# Fitting a nanobody to an acidic protein surface

An acidic surface is a demanding place to bind. Its carboxylates are comfortable in water, and a binder that covers them has to supply hydrogen bonds or positive charges in return. The site considered here, on a pseudaminic acid biosynthesis-associated methylase from Halobacteria, mixes aspartates and glutamates with small hydrophobic residues along a strand and its neighbouring loops and helices.

Target sequence: MTNRSKQYRYWNGEFGRRYWERHPTTVDGFDDLRTEQWGPGETQSEVMRRFVADIDRESDVLEVGCATGIQLEILSRLGFEDLFGVDFHRWALERAQRDRPALSPIEATATALPFRDGQFDLVFTNETLITVPPAKIDRVMAEIVRCSNEWIWGLEFHADEYTEIEWRGEDDLLWKTDFCERYLENHDLELVDAEVIEYRENDDLDGAFLLRKRDAT

Starting nanobody (VHH): QVQLQESGGGLVQAGESLRLSCAASGGTFSRYAMGWFRQAPGKEREFVASISLSGSRTYAMDFVKGRFTISRDNSKNTLYLQMNSLKPEDTAVYYCAAARFYYRFQKESKFDYWGQGTQVTVSS

A model of the two together, with the target as the first chain:
């Protein structure tokens, strides 16, 4: 994603800037959005809390596609202290650095993460895999699996098959599929938990899933 | 591809307890969210309770809440339903079912694999 692709140009240009200007910038704002989308009793914070409940709070955590750092702040509120993020959306990273300077956000592409094998105990994505074109998804997933020592978590738009999403009159920017199944088909991972969360007012679906690397022995 | 078989049904008196089991084979049991449904004579099959893949989350309908407990043992590929304080209204064929994901609002259509059912009869 560091080349001149449509995805790079649009997310780093005027389209991406307008998106981030409208995006909630606080945990409470994002949780309110999720309650509006998912219905009473469901928030981003609660979904994340229940999926990471048994993960050691001393874990090193990477978010791929960290945007403004809202999800990392949710984990900070849950007691995680070693929180790292990468993104290529410059506007979002500038806001993350301003609003959450304790995070260590860096600009990187998901197809070539600048980390060693197994560097993080948890690597996760939130609405990031949906921005990856199908031709690159397996390389991105391989990098996420490579960087994780144990846990992989995701919350992504869900569909049974790869489906392109037209967003604000644009195509070739967003896709949904069964990302959990794609991880499991291509990597030796244990599925620990998985939920589908239905949107209250339409047929859209989010999938949340927790995966664990098998012991090599 | 998972195959499910219920057991543990039978005839009991009101106020007694039963424990249903659902044995899974032919697939990886721990990859499924599980549920119990029941169908009384002349009625549609209705959702009773569900449990997440790991067992960390459960849900039960209000009409059985506090009386029925769903659980699972992934090492034994078995789902359970502990039914306490049984009432004649609990008389039904009970089915276990498997889904690829845990859903907050459980619908029959979300479950891809079904057992054959076990009869539970509660007499006055």
């Amino acid at each position: 994603m560091t080349n001149r692709s449509k995805q790079y140009r649009y997310w780093n240009g005027e389209f991406g800037r307008r998106y981030w200007e409208r995006h909630p910038t606080t945990v409470d704002g994002f949780d309110d959005l999720r309650t509006e989308q998912w219905g009473p009793g469901e928030t981003q914070s609660e979904v994340m809390r229940r999926f990471v409940a048994d993960i050691d709070r001393e874990s090193d955590v990477l978010e791929v596609g960290c945007a403004t750092g809202i999800q990392l702040e949710i984990l900070s509120r849950l007691g995680f202290e070693d929180l790292f993020g990468v993104d290529f959306h410059r506007w979002a990273l500038e806001r993350a650095q301003r609003d959450r300077p304790a995070l260590s956000p860096i600009e990187a592409t998901a197809t070539a993460l600048p980390f060693r094998d197994g560097q993080f105990d948890l690597v996760f994505t939130n609405e990031t895999l949906i921005t990856v074109p199908p031709a690159k998804i397996d390389r991105v997933m391989a990098e996420i699996v490579r960087c994780s020592n144990e846990w992989i978590w995701g919350l992504e738009f869900h569909a049974d098959e790869y489906t392109e999403i037209e967003w604000r009159g644009e195509d070739d920017l967003l896709w949904k599929t069964d990302f959990c199944e794609r991880y499991l088909e291509n990597h030796d991972l244990e599925l620990v938990d998985a939920e589908v969360i239905e949107y209250r007012e339409n047929d859209d679906l989010d999938g949340a899933f927790l995966l664990r690397k098998r012991d090599a022995t | 591809q998972v195959q499910l078989q219920e057991s543990g049904g039978g005839l009991v008196q009101a106020g007694e307890s039963l424990r249903l089991s659902c044995a899974a084979s032919g697939g990886t049991f721990s990859r499924y969210a599980m549920g119990w449904f029941r169908q009384a004579p002349g009625k549609e099959r209705e959702f009773v309770a569900s449990i997440s893949l790991s067992g960390s989350r459960t849900y039960a309908m209000d009409f059985v809440k506090g009386r029925f407990t769903i659980s699972r043992d992934n090492s034994k590929n078995t789902l359970y339903l502990q039914m306490n304080s049984l009432k004649p209204e609990d008389t039904a064929v009970y089915y276990c079912a498997a889904a690829r994901f845990y859903y907050r609002f459980q619908k029959e259509s979300k479950f891809d694999y079904w057992g054959q059912g076990t009869q539970v009869t509660v007499s006055s």

Residues are numbered sequentially along each chain, without an antibody numbering scheme. All structures and binding effects described here came from computation, and none from measurement.

At the start, the binder's CDR2 gathered around target D193, while its CDR3 lay along target A194 to V196 and reached toward nearby acids. Each round mutated the best design so far.

## Round 1: R57K

R57K, in CDR2, scored below the starting design. The arginine had formed a salt bridge with target E195 while resting against target R50, despite their shared charge. The lysine variant could not be placed reliably, so no contacts explain the loss, but keeping the positive charge was evidently not enough. The mutation was dropped.

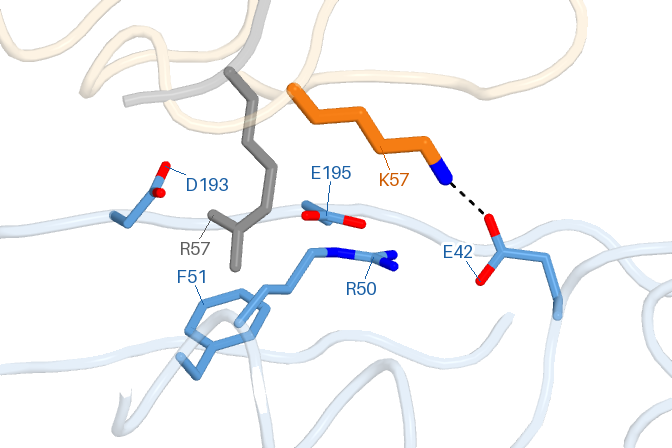
R57K near target R50 and E195, with the old side chain gray, the new one orange and target residues blue. These views use one predicted model apiece and draw its polar contacts as dashes; the text goes by what most predictions agree on, which may be fewer bonds.

## Round 2: F101K and Y102V

Combining F101K and Y102V in CDR3 gave a large predicted loss. Binder F101 had nestled among target H158, C180, A194, E195 and V196, while Y102 made backbone hydrogen bonds to target A194 and V196. No dependable pose emerged. Removing both rings may have cost too much contact surface, and the starting design stayed.

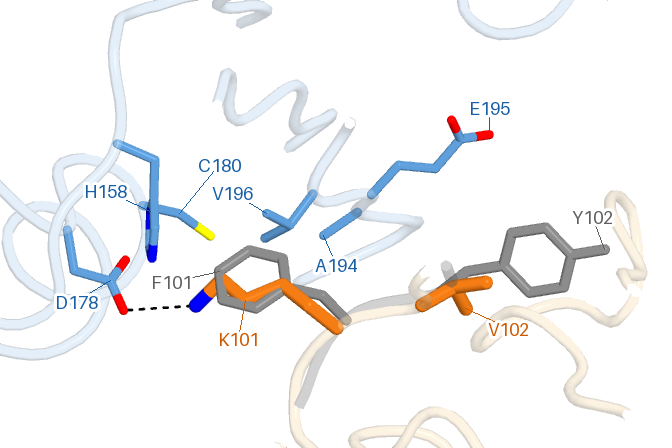
F101K and Y102V with target H158, C180 and A194 to V196.

## Round 3: L53I and R57Q

With L53I and R57Q in CDR2, computed binding was essentially unchanged. Isoleucine kept leucine's contacts with target L191, D193 and A194. Glutamine still touched target R50, giving up the salt bridge to E195 but also the repulsion from R50, and those effects may have cancelled. Neither mutation was kept.

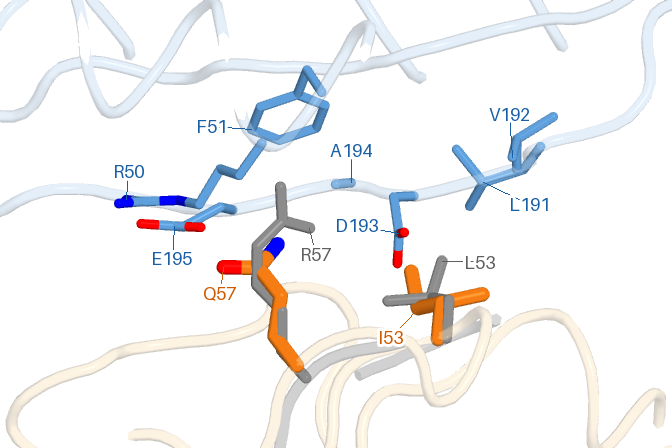
L53I and R57Q with target R50, L191, D193 and E195.

## Round 4: L53N and R100K

L53N in CDR2 and R100K in CDR3 were together predicted to stabilize the complex. Asparagine kept the backbone hydrogen bond to target D193 but let go of L191 and A194. Lysine retained the salt bridge to target D178 and lost the one to E181. Meanwhile, binder S52 gained a hydrogen bond to D193, and R31 in CDR1 reached target L184. A more polar CDR2 may suit the aspartate, though neither mutation can be credited alone. Both were carried forward.

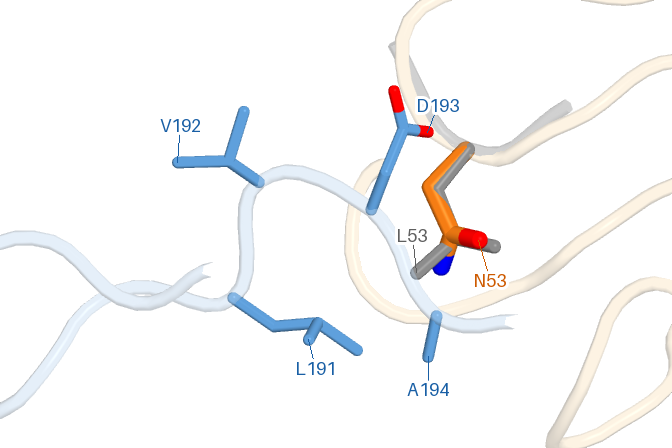
L53N beside target L191 to A194.

## Round 5: R57K and R104H

The modelled interaction got weaker when R57K was paired with R104H in CDR3. Binder R57 now bridged target E42 and E195, and lysine kept only the E42 bridge. Histidine gave up arginine's hydrogen bond to the backbone of target P40 but formed others with E195 and V196. Binder S52 also lost its bond to target D193. Lysine 57 may again have been the liability, and the pair was discarded.

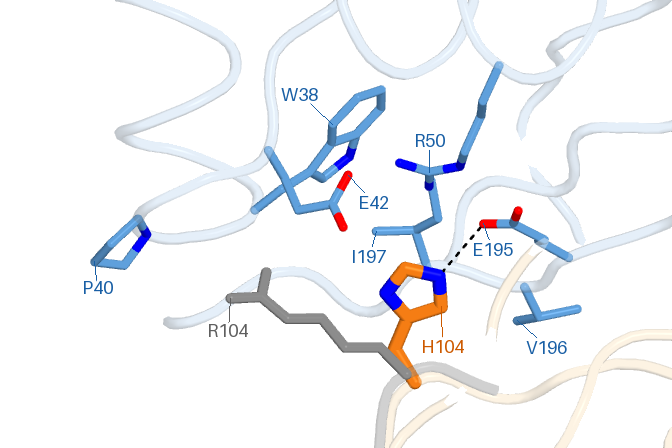
R104H with target P40, E42 and E195 to I197.

## Round 6: S52D

S52D, in CDR2, scored far below the best design so far. The serine had hydrogen-bonded to target D193, and the variant's position on the target was uncertain. Replacing a hydrogen-bond donor with a carboxylate probably set two negative charges against each other. Serine stayed.

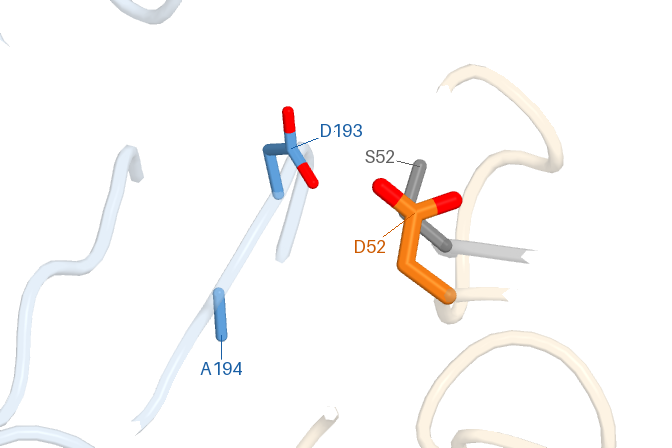
S52D next to target D193 and A194.

## Round 7: F101Y

Computed binding went up with F101Y in CDR3. The ring stayed against target H158, A194 and V196, left E195, and now also met C180 and D178, forming a hydrogen bond with the latter. Binder R31 gained a salt bridge to target E181, although binder Y102 lost its backbone bond to A194. Tyrosine seems suited to a hydrophobic patch with an acidic rim, since its ring covers the patch while its hydroxyl can donate to the acid. This became the best design so far.

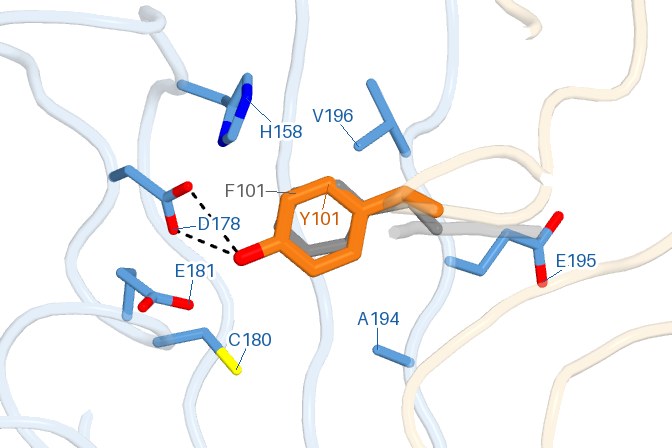
F101Y among target H158, D178, C180, A194 and V196.

## Round 8: N53Y

N53Y, in CDR2, was predicted to destabilize the complex severely. Asparagine had only grazed target L191, D193 and A194, whereas tyrosine pressed against them. Binder R57 shifted a salt bridge from target E42 to D193, and binder S54 lost its side-chain hydrogen bond to D193. The bulky ring probably displaced the loop, so extra contact came at the expense of a well-placed bond. It was not kept.

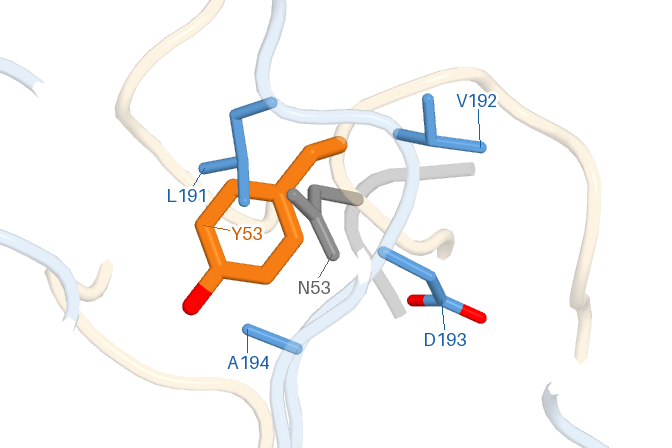
N53Y against target L191 to A194.

## Round 9: K100G and Y101I

A large predicted loss followed K100G and Y101I in CDR3. Lysine had formed a salt bridge with target D178, and tyrosine had hydrogen-bonded to the same acid while covering the adjacent patch. The variant had no trustworthy pose. Neither new side chain can bond to a carboxylate, which is a plausible cause, and both were rejected.

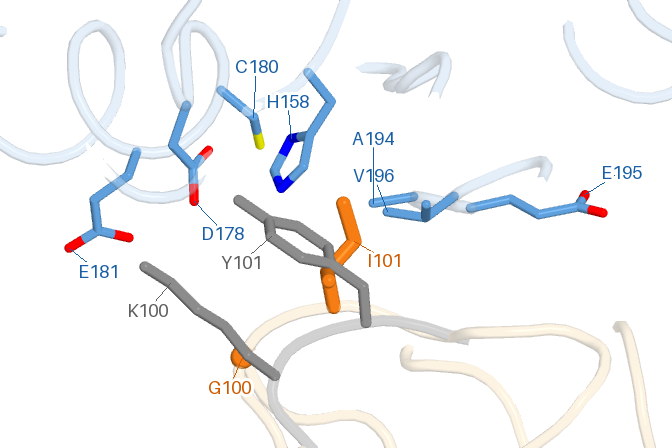
K100G and Y101I with target H158, D178, C180 and E181.

## Round 10: S56D and Y103K

S56D in CDR2 with Y103K in CDR3 lowered computed binding. Serine's hydrogen bond to target D193 gave way to an acid facing an acid. Lysine kept tyrosine's contact with target V196 and formed a salt bridge with E198. Repulsion at D193 may have outweighed that bridge, though losing the ring could also have mattered. The design stayed as it was.

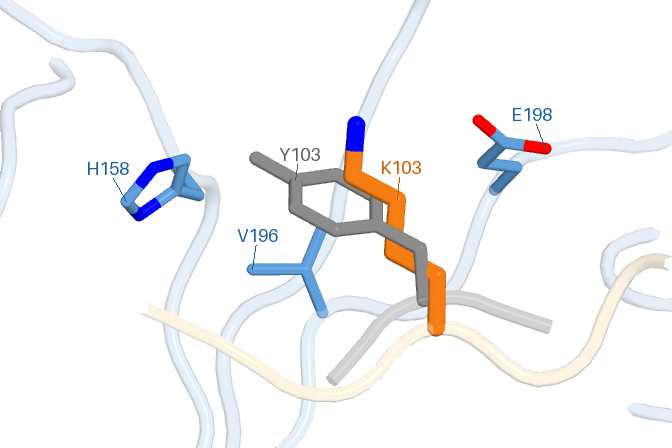
Y103K near target V196 and E198.

## Round 11: Y102S and F105W

The CDR3 pair Y102S and F105W scored below the best design so far. Serine preserved the backbone bond to target V196 but lost the ring's contact with E195. Tryptophan lay against target E198, as phenylalanine had, and added a backbone hydrogen bond to it. This suggests that the side chain at 102 contributes beyond its backbone pairing, though it was not changed alone. Neither mutation was retained.

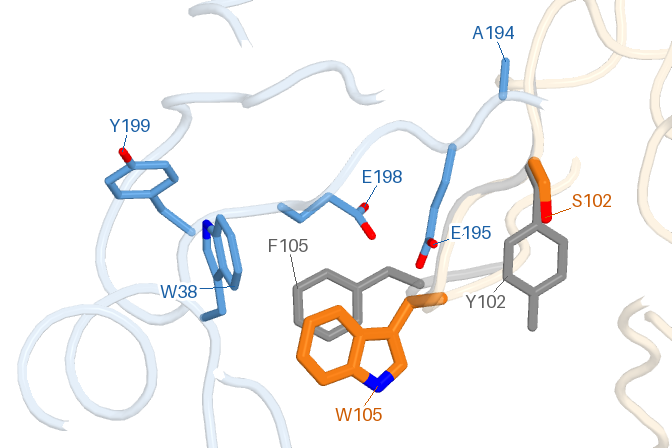
Y102S and F105W with target E195 and E198.

## Round 12: K100R and Y101G

With K100R and Y101G in CDR3, the modelled interaction became much weaker. Arginine kept the salt bridge to target D178, though not the contact with E181. Glycine made only a glancing contact with target V196 and left tyrosine's patch empty. The missing ring was the likelier cause, and the pair was dropped.

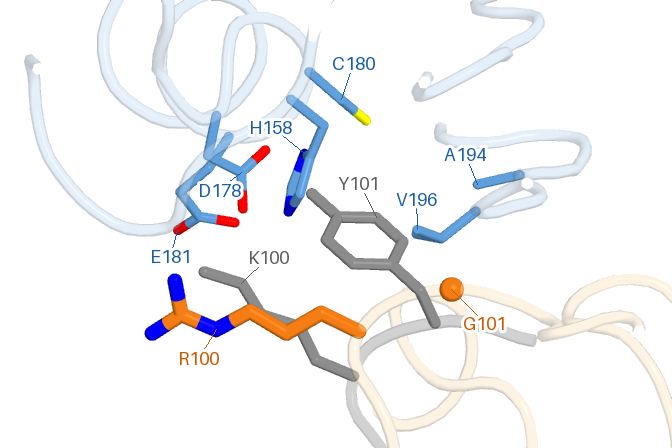
K100R and Y101G with target H158, D178, C180 and V196.

## Round 13: R104G and F105E

R104G and F105E, in CDR3, brought a predicted gain. Arginine had formed a salt bridge with target E42, and phenylalanine had rested against E198. Neither replacement touched the target consistently, so the contacts do not explain the result. Glycine may have relaxed the loop, but that is conjecture. Both mutations were carried forward.

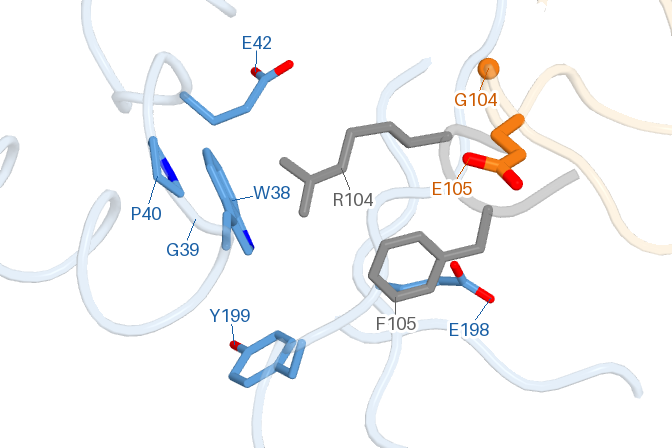
R104G and F105E near target E42 and E198.

## Round 14: S52D and S54L

Computed binding fell sharply with S52D and S54L in CDR2. Both serines had hydrogen-bonded to target D193. Aspartate now placed a negative charge beside it, leucine merely leaned on it, and binder N53 and S56 lost their bonds to it too. The donors around D193 appear to work as a unit. The serines stayed.

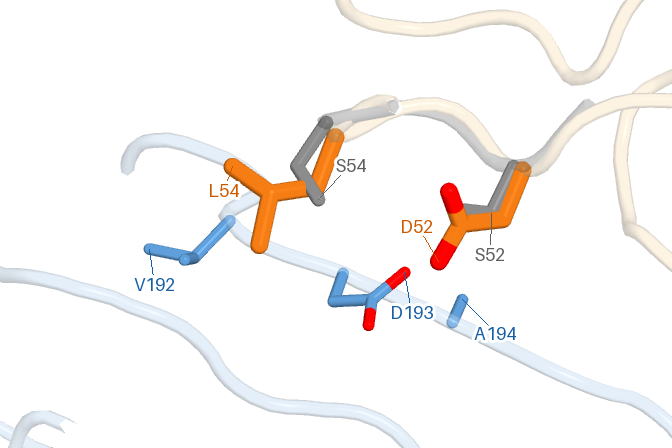
S52D and S54L around target D193.

## Round 15: K100R and Y101G

Applied to the updated design, K100R and Y101G again gave a large predicted loss. Binder K100 and Y101 had still been holding target D178 and the patch beside it, and this time the variant could not be positioned with confidence. The changes at 104 and 105 had apparently not made the ring dispensable. The pair was rejected.

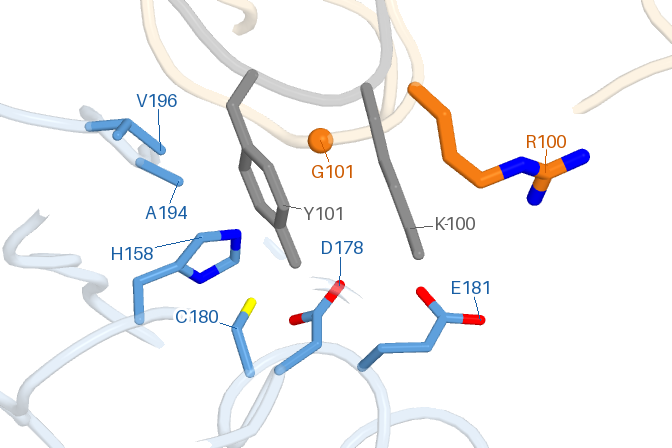
K100R and Y101G, laid onto the earlier design's pose, with target H158, D178, C180 and V196.

## Round 16: S56G and Y101Q

S56G in CDR2 and Y101Q in CDR3 were predicted to destabilize the complex greatly. Glycine lost serine's hydrogen bond to target D193. Glutamine still bonded to target D178 and touched A194 and V196, but missed H158 and C180, and binder K100 lost its salt bridge to D178. A donor without a ring seems insufficient at 101, although S56G may share the blame. Neither was kept.

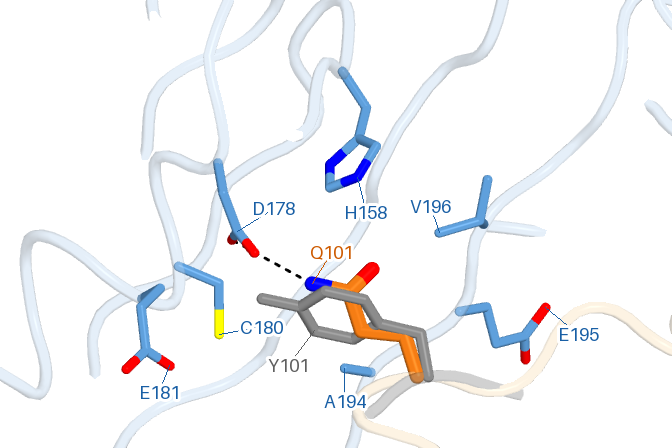
Y101Q with target H158, D178, C180, A194 and V196.

## Round 17: N53G

The modelled interaction weakened with N53G in CDR2. Asparagine's backbone had hydrogen-bonded to target D193, whereas glycine scarcely reached it, and binder S52 lost its bond as well. Glycine probably loosened a loop whose donors need to be held in place. Asparagine stayed.

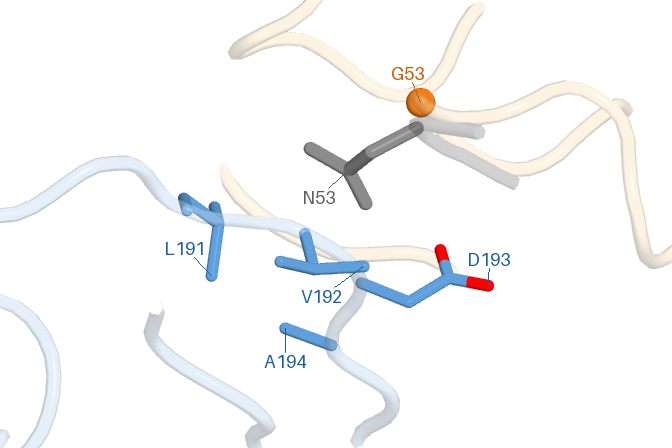
N53G beside target D193 and A194.

## The best design overall

The design from round 13, carrying L53N, R100K, F101Y, R104G and F105E, scored far above the start and had a confidently predicted interface.

Final sequence: QVQLQESGGGLVQAGESLRLSCAASGGTFSRYAMGWFRQAPGKEREFVASISNSGSRTYAMDFVKGRFTISRDNSKNTLYLQMNSLKPEDTAVYYCAAAKYYYGEQKESKFDYWGQGTQVTVSS

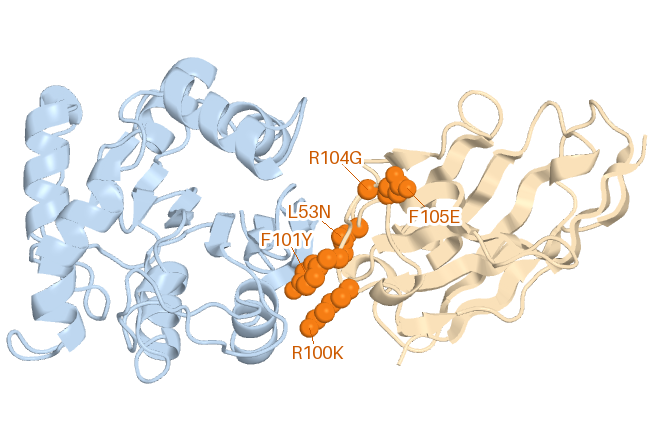
The final complex, with the target pale blue, the binder pale orange and side chains that differ from the start as orange spheres.

## What this target wants from a binder

The predictions favor a cluster of neutral hydrogen-bond donors around target D193, supplied by binder S52, S54, S56 and the backbone of N53. Every variant with an aspartate at 52 or 56 lost computed binding. Position 53 appears to need a medium-sized side chain, since leucine, isoleucine and asparagine were accommodated while glycine and tyrosine were disfavored.

At binder position 101 they favor an aromatic ring, preferably tyrosine, covering target H158, C180, A194 and V196 and bonding to D178. All non-aromatic replacements came with large predicted losses, though each had a companion mutation. Beside it, Y102 pairs its backbone with target V196 and rests on E195, and Y103 covers V196 and E198.

Positive charges line the edge, with binder K100 at target D178, R31 at E181 and R57 at E195. Lysine is best avoided at 57, although glutamine seemed tolerable, and the contacts made by 104 and 105 proved dispensable. Overall, the predictions favor protecting the D193 donors and the ring at 101 over adding salt bridges or bulk elsewhere.